# Nanobody mutations against a Flavonifractor plautii transposon-transfer assisting family protein

The nanobody covers a largely hydrophobic surface on the helices of this Flavonifractor plautii protein, with acidic residues at its edges, together with the target's C-terminal loop. The structures and the effects on binding described here are all computed predictions, not measurements.

Target sequence: MFTVEEQTIINLYRQASSSMTRSELLAELTGALSVIDDLQLRGAVHHIITKLQAMDDQSFFSLRLEDALAPGLEA

Starting nanobody (VHH) sequence: QVQLQESGGGLVQPGGSLTLSCAASGYTSSIIYMGWFRQAPGKENEGVAAIKTGSGGTTYADSVKGRFTISRDNAKDTVYLRMNSLKPEDTAIYYCASIVYDERVRIYYMYWGQGTQVTVSS

Computed backbone of the complex, before any changes:
């Protein structure tokens, strides 16, 4: 299961691209991982990548991010 | 590169009110959201409220809607969480968080405060 921080990060990427697939998110995070210097952030991103790799596309499509901060709400 | 300092926690009776503050310093111009999370004893961390620094758009967890209000003072890089009608289940450590977007590496970073205790005692 994704932690609340992980859910928030995934939610932010999904809000930036409303049709983002599991493969597209994996590509984005993998690219970011290669350039992150902060060891704790690299670990957090790596954990998200590992969890995404362990699930199938249907499970990703159905994923609910219930505890995420919802930063894209309109005023 | 963003530092967050919380204040305003304490002990209150059920039905009481508190206002939490969170002051941001450092690279504050890159902050896109500020918000509050909380962790009650024996529970997972959960999002409480957030405010978008640009538009001022807000979001709230269902459990606090109508009772909590988040607001921001843009001139001071400070957010407030006004908590009214407090209940024992609101007892938790409240963490301020900020979200920064680094456009060069296309990653979202979260920075966390150290937390402030809110205890609602019947």
């Amino acid at each position: 299961m994704f932690t609340v921080e992980e859910q928030t990060i995934i939610n932010l990427y999904r809000q930036a691209s409303s049709s983002m697939t599991r493969s597209e998110l994996l590509a984005e995070l993998t690219g970011a991982l290669s350039v992150i210097d902060d060891l704790q952030l690299r670990g957090a991103v790596h954990h998200i990548i590992t969890k995404l790799q362990a699930m199938d596309d249907q499970s990703f499509f159905s994923l609910r991010l219930e505890d995420a901060l919802a930063p894209g709400l309109e005023a | 590169q963003v530092q967050l300092q919380e204040s305003g926690g304490g002990l209150v009776q059920p039905g009481g009110s508190l206002t939490l503050s969170c002051a941001a310093s450092g690279y504050t111009s890159s902050i896109i959201y500020m918000g509050w999370f909380r962790q009650a004893p024996g529970k997972e961390n959960e999002g409480v409220a957030a405010i978008k620094t640009g538009s001022g758009g807000t979001t709230y967890a269902d459990s606090v809607k109508g009772r909590f209000t988040i607001s921001r003072d843009n001139a001071k890089d400070t957010v407030y969480l006004r908590m009214n009608s407090l209940k024992p289940e609101d007892t938790a450590i409240y963490y301020c968080a900020s979200i920064v977007y680094d456009e060069r590496v296309r990653i979202y970073y979260m920075y966390w405060g150290q937390g402030t205790q809110v205890t609602v005692s019947s």

Numbering is sequential along each chain, with no antibody scheme. In the starting model, CDR3 lies across the target's helices, where binder Arg106 forms a salt bridge with target Glu28. CDR1, CDR2 and part of the framework meet the C-terminal loop. Every mutation is in the binder. Each mutant is built on and compared with the reference, the best design so far.

## 1. Thr58Arg/Ile107Lys/Tyr108Val/Tyr109His

Thr58Arg/Ile107Lys/Tyr108Val/Tyr109His underperforms the starting design by a wide margin in silico. Three neighboring CDR3 contacts change at once: Ile107 sits against target Tyr13, Ala32 and Val45, Tyr108 against Leu12 and Tyr13, and Tyr109 against Leu41. Thr58 in CDR2 only grazes target Leu73. The mutant cannot be placed reliably. Adding charge and removing bulk on a hydrophobic surface is a plausible cause, but no single mutation can be blamed.

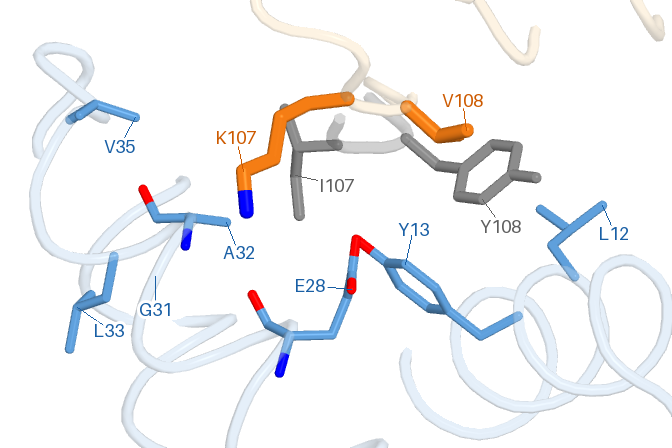
Tyr108Val and Ile107Lys on the reference pose near target Leu12, Tyr13 and Ala32, with old side chains gray, new ones orange and target residues blue. Only one of the repeated predictions is pictured each time, with dashes for its possible hydrogen bonds; only those that persist from model to model count as bonds in the text.

## 2. Met110Lys

In silico, Met110Lys badly underperforms the reference. Met110 in CDR3 rests on target Glu5 and Thr8, and with lysine there is no dependable pose. A positive charge beside a glutamate looks attractive, but the result suggests that this spot needs nonpolar contact more than an ion pair.

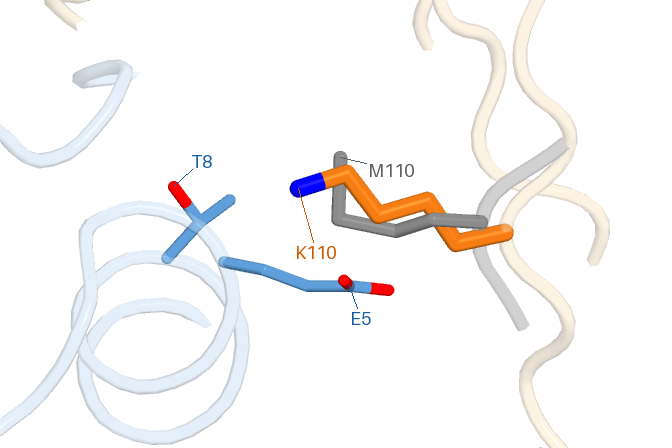
Met110Lys on the reference pose, beside target Glu5 and Thr8.

## 3. Tyr33Gly/Ile107Asn

Tyr33Gly/Ile107Asn underperforms heavily in silico. Tyr33 in CDR1 spans target Leu12 and Pro71, linking a helix to the C-terminal loop, and glycine removes that side chain entirely. Asparagine puts a polar amide where Ile107 meets target Tyr13, Ala32 and Val45. Either change could explain why no convincing complex emerges.

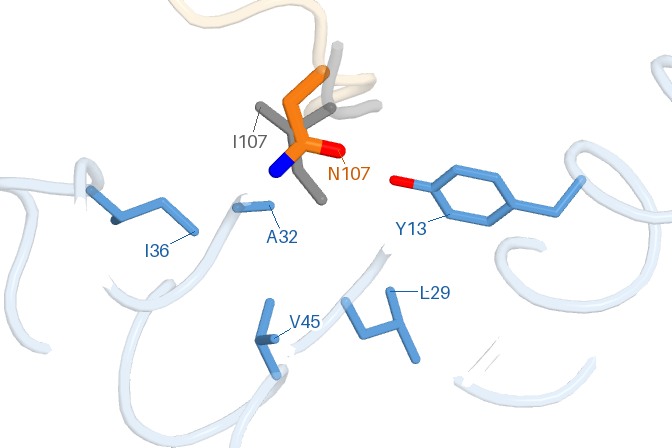
Ile107Asn on the reference pose, among target Tyr13, Ala32 and Val45.

## 4. Val105Phe

Val105Phe performs on a par with the reference in silico. Both side chains at this CDR3 position lean on target Val35, and the larger ring finds no further partner. The position seems to have room to spare but no reward for bulk, and valine stays.

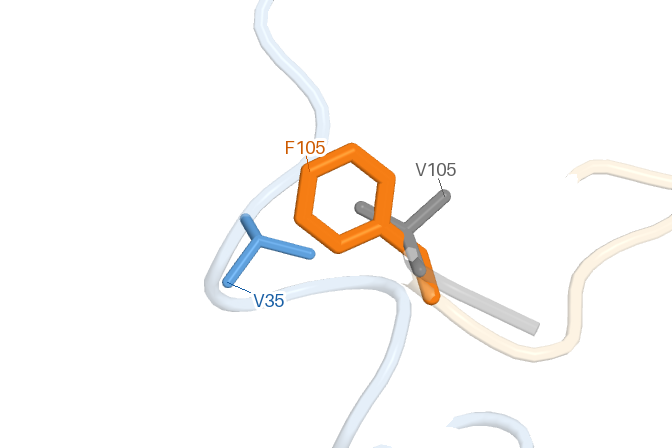
Val105Phe next to target Val35.

## 5. Thr58Asn

Thr58Asn makes no real difference in silico. Threonine only brushes target Leu73, and asparagine has no consistent contact. Swapping small polar residues at this edge of CDR2 appears to matter little, so the reference is unchanged.

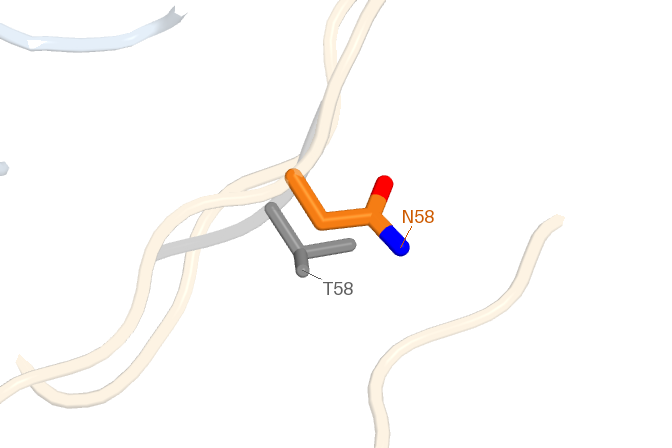
Thr58Asn, with no target residue near enough to be drawn.

## 6. Met110Phe

With Met110Phe, performance in silico stays about level. Phenylalanine keeps methionine's contacts with target Glu5 and Thr8 and also reaches Ile9. In the framework, Gly47 loses its backbone hydrogen bond to target Asp67, while Glu46 no longer sits near that like charge. These changes may offset each other. Methionine is retained, though position 110 tolerates a second hydrophobic residue where it did not tolerate lysine.

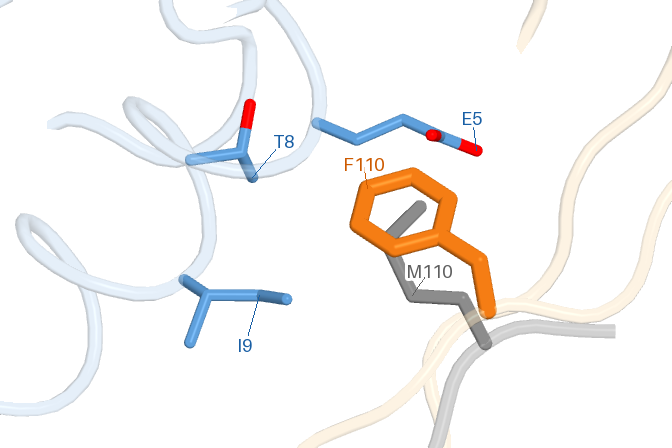
Met110Phe with target Glu5, Thr8 and Ile9.

## 7. Ile107Leu

Ile107Leu outperforms the starting design in silico and becomes the reference. Leucine gives up isoleucine's contact with target Tyr13, keeps Ala32 and Val45, and adds Ile36 and Leu41. Binder Val105 also gains target Ala32, and binder Tyr33 gains target Ala70. The two isomers are similarly hydrophobic, so shape is the likely reason: leucine branches farther from the backbone and seems to fit this aliphatic pocket better.

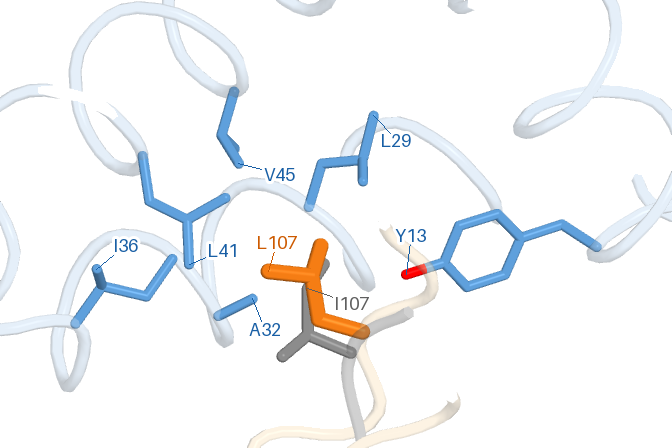
Ile107Leu among target Tyr13, Ala32, Ile36, Leu41 and Val45.

## 8. Leu107Ser

Leu107Ser sharply underperforms the new reference in silico. Serine is too short and polar to replace leucine among target Ala32, Ile36, Leu41 and Val45, and the binder no longer has a trustworthy pose. Since nothing else changes, this points to position 107 as a hydrophobic anchor.

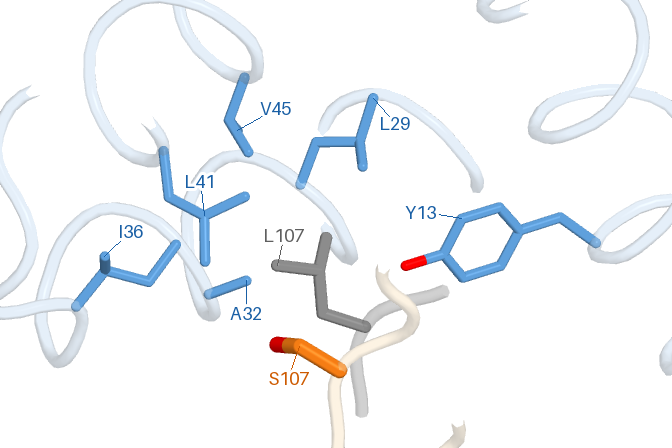
Leu107Ser on the reference pose, facing target Ala32, Ile36, Leu41 and Val45.

## 9. Tyr108Pro

The Tyr108Pro mutant underperforms severely in silico. Tyr108 lays its ring against target Leu12 and Tyr13, whereas the proline mutant yields no credible placement. Proline removes the aromatic surface and also restricts the backbone right beside Leu107, and either effect could be responsible.

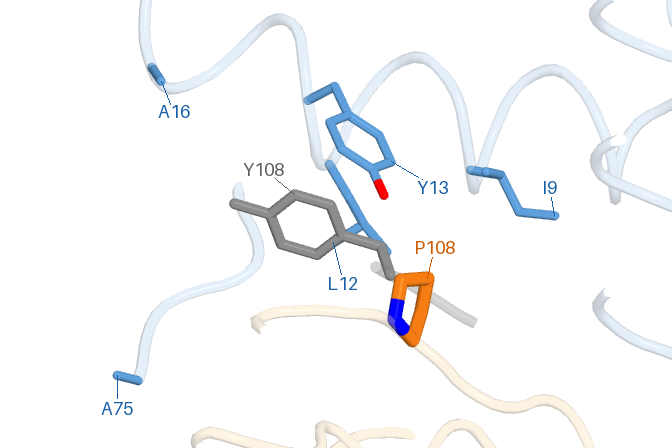
Tyr108Pro near target Ile9, Leu12 and Tyr13.

## 10. Thr53Val/Thr59Phe/Asp102Ser/Tyr109Thr

In silico, Thr53Val/Thr59Phe/Asp102Ser/Tyr109Thr outperforms the reference, and all four mutations carry forward. In CDR2, Thr59 touches target Ala70 and Leu73, while Phe59 covers Leu69 and Ala70. In CDR3, Thr109 keeps only a glancing contact with target Leu41, and elsewhere binder Tyr33 loses target Ala70. Positions 53 (CDR2) and 102 (CDR3) make no lasting contact before or after.

Added hydrophobic contact with the loop may help, as may removing a negative charge near an acidic target, but the contributions cannot be separated. The ring at 109 is evidently dispensable in this combination.

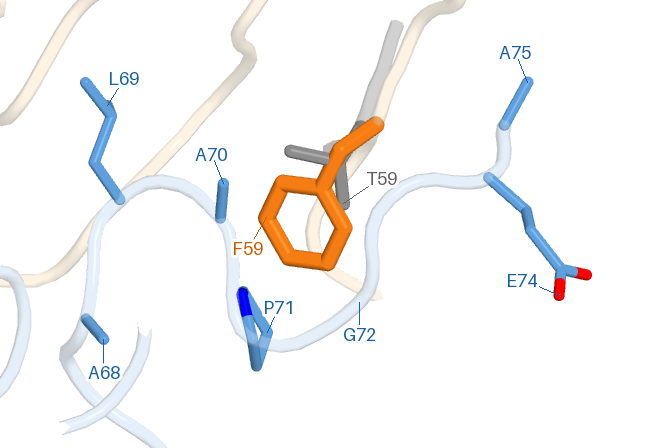
Thr59Phe beside target Leu69, Ala70 and Pro71.

## 11. Ile99Arg/Leu107Asn

Ile99Arg/Leu107Asn greatly underperforms in silico. In the reference, Ile99 of CDR3 lies against target Leu12 and Leu69, and Leu107 fills the pocket at target Ala32, Ile36, Leu41 and Val45. Both turn polar, and the pose is left unresolved. Given the serine result, losing Leu107 could be enough, so this says little about Arg99 alone.

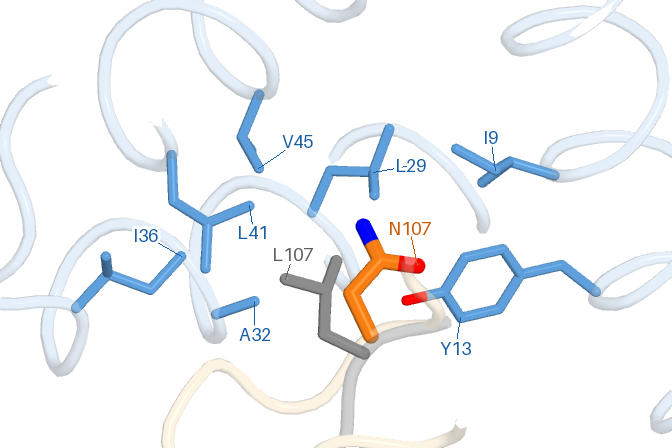
Leu107Asn on the reference pose, surrounded by target Ala32, Ile36, Leu41 and Val45.

## 12. Tyr108Ile

Tyr108Ile underperforms the reference in silico. Isoleucine preserves the contacts with target Leu12 and Tyr13, adds Ile9, and makes a hydrogen bond from its backbone to Tyr13. Binder Met110 also reaches target Ile9, while binder Glu46 comes close to the like-charged target Asp67. That repulsion may cost something, and a flat ring may suit this surface better than a branched chain, but the contacts do not settle the cause.

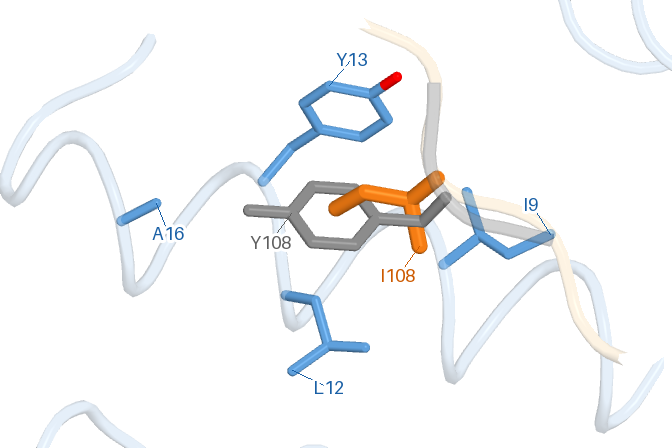
Tyr108Ile with target Ile9, Leu12 and Tyr13.

## 13. Ala50Leu/Phe59Arg

Ala50Leu/Phe59Arg outperforms the reference in silico and replaces it. Both positions are in CDR2. Leu50 keeps alanine's contact with target Leu69 and extends to Pro71, while Arg59 holds Leu69 but gives up Ala70. In the framework, Phe37 loses target Leu69, and Glu44 is no longer near target Asp67. Fuller packing by leucine and less repulsion are both plausible explanations, though neither mutation is tested alone.

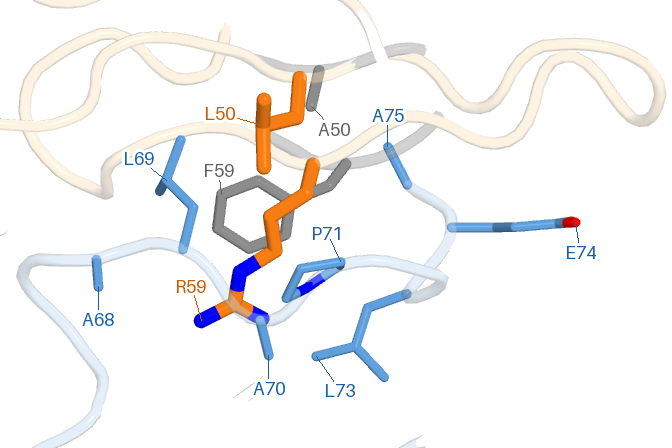
Phe59Arg and Ala50Leu along target Leu69, Ala70 and Pro71.

## 14. Arg59Ile

Arg59Ile outperforms the reference in silico, making it the basis for what follows. Arginine touches only target Leu69, whereas isoleucine meets Leu69, Pro71 and Glu74. Binder Tyr33 now also rests against target Glu74 and hydrogen-bonds to it. A compact hydrophobic side chain seems to seat the target's tail better than a long, flexible one, even with a glutamate nearby.

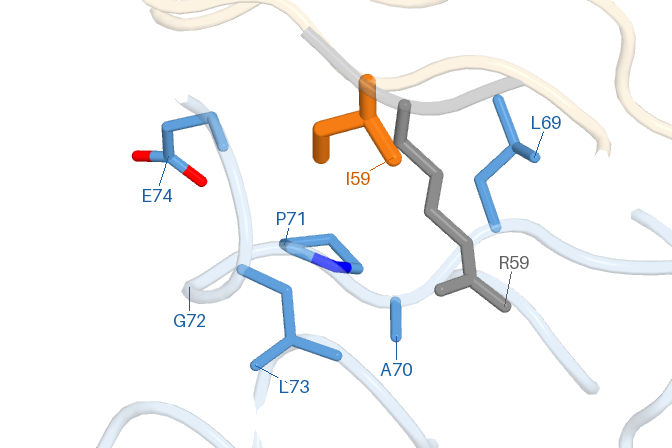
Arg59Ile with target Leu69, Pro71 and Glu74.

## 15. Gly57Asn/Ile59Lys

The CDR2 pair Gly57Asn/Ile59Lys underperforms in silico. Gly57 only skims target Glu74 and Ala75, and asparagine makes firmer contact with Ala75. Lys59, however, trades target Pro71 and Glu74 for Leu73 while keeping Leu69. Binder Tyr33 loses its packing and hydrogen bond with target Glu74, and binder Thr58 loses the backbone hydrogen bond it makes to target Ala75 in the reference. Lysine may behave much like arginine here, but Asn57 could also disturb the tail.

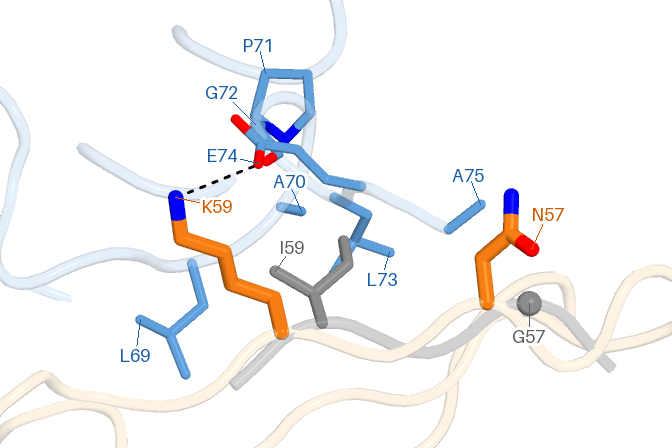
Ile59Lys and Gly57Asn beside target Leu69, Leu73, Glu74 and Ala75.

## 16. Arg104Lys

Arg104Lys roughly matches the reference in silico. Arg104 in CDR3 has only a marginal contact with target Val35, and lysine has no persistent one. The charge is conserved at a peripheral position, which fits the neutral result. Arginine is kept.

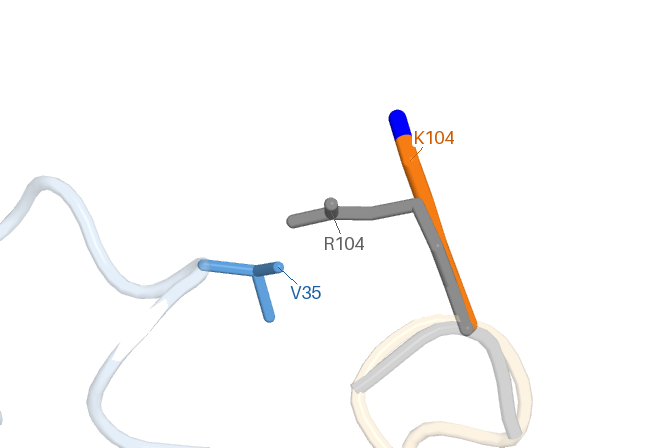
Arg104Lys near target Val35.

## 17. Leu50Ile/Thr58Asn/Val105Thr/Leu107Ile

Leu50Ile/Thr58Asn/Val105Thr/Leu107Ile underperforms by a long way in silico. In the reference, Leu50 contacts target Leu69, Thr58 bonds through its backbone to Ala75, Val105 touches Ala32 and Val35, and Leu107 occupies the aliphatic pocket. Each swap looks conservative, yet together they leave no reliable pose. Ile107 and Asn58 were both workable earlier, which casts suspicion on Ile50, the more polar Thr105, or the accumulation of changes.

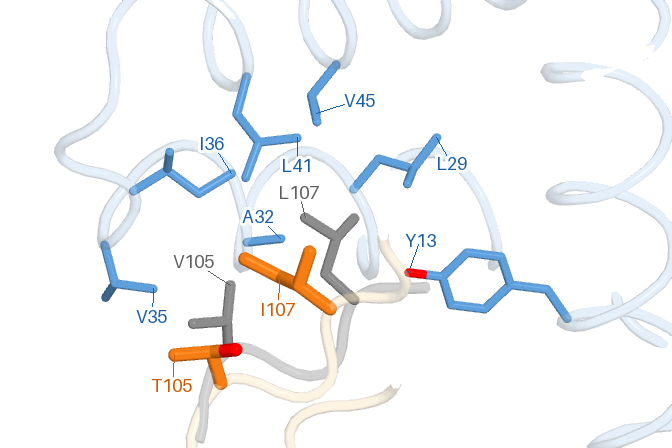
Leu107Ile and Val105Thr on the reference pose, near target Ala32, Val35, Ile36 and Leu41.

## 18. Tyr33Leu/Arg104Ser

In silico, Tyr33Leu/Arg104Ser drastically underperforms the reference. Tyr33 touches target Leu12, Pro71 and Glu74 and hydrogen-bonds to Glu74, which leucine's side chain cannot do. Arg104 merely grazes target Val35. The mutant's placement is too uncertain to give new contacts. Losing the tyrosine is the likelier cause, although serine also removes a positive charge.

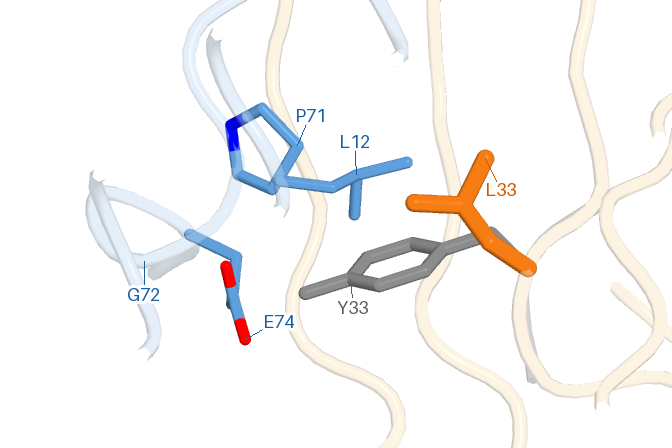
Tyr33Leu on the reference pose, with target Leu12, Pro71 and Glu74.

## 19. Leu50Val

Leu50Val strongly underperforms in silico. The binder shifts on the target, so that Val50 meets target Val4 instead of Leu69. Binder Ile59 picks up target Ala68, and binder Tyr33 loses target Pro71 and Glu74, including the hydrogen bond. Smaller size alone is an unlikely explanation, because alanine supported the original pose in earlier designs. Branching next to the backbone may fit poorly here, which would also agree with the Ile50 mutant.

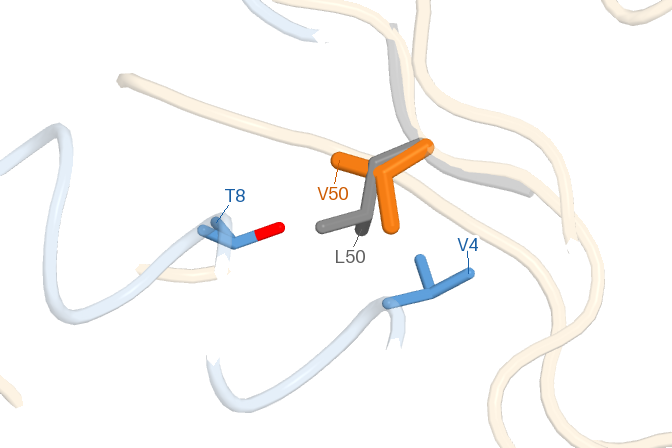
Leu50Val near target Val4 and Thr8, with the previous binder laid onto the new pose.

## The final design

The best design overall is the reference set by mutant 14. It carries Ala50Leu/Thr53Val/Thr59Ile/Asp102Ser/Ile107Leu/Tyr109Thr relative to the start, which it far outperforms in silico, and its interface is predicted with confidence.

Final sequence: QVQLQESGGGLVQPGGSLTLSCAASGYTSSIIYMGWFRQAPGKENEGVALIKVGSGGTIYADSVKGRFTISRDNAKDTVYLRMNSLKPEDTAIYYCASIVYSERVRLYTMYWGQGTQVTVSS

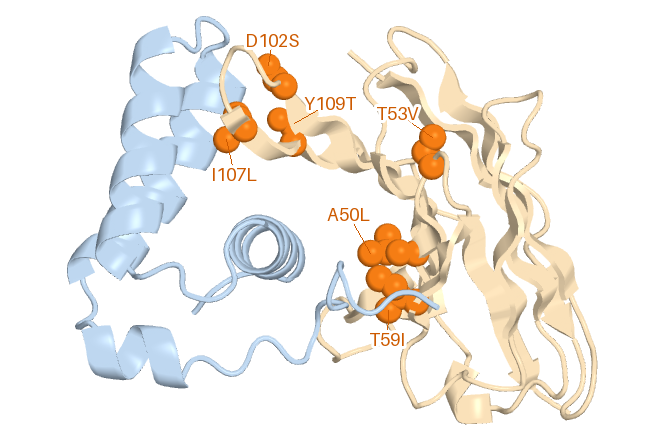
The final complex, with the target pale blue, the binder pale orange and the side chains that differ from the start as orange spheres.

## What the target wants from a binder

On the helices, the predictions favor a hydrophobic CDR3. Leucine is the best residue tried at binder position 107, in the pocket formed by target Ala32, Ile36, Leu41 and Val45. Tyrosine is preferred at 108, against target Leu12 and Tyr13, and methionine or phenylalanine at 110, against target Glu5 and Thr8. Binder Ile99, Val105 and the Arg106 salt bridge to target Glu28 persist in the final model, though their individual importance is not established.

On the C-terminal loop, the predictions favor binder Leu50 and Ile59 around target Leu69 and Pro71, with binder Tyr33 linking target Leu12 to Pro71 and Glu74. Backbone hydrogen bonds from binder Gly47 and Thr58 to target Asp67 and Ala75 hold the ends of this stretch.

The predictions argue against polar residues at 107, proline or isoleucine at 108, lysine at 110 and valine at 50. Replacing Tyr33 also looks risky, though it is only tried in combination. A nearby glutamate is not reason enough to add a positive charge: at both 59 and 110, a nonpolar side chain does better in the direct comparison.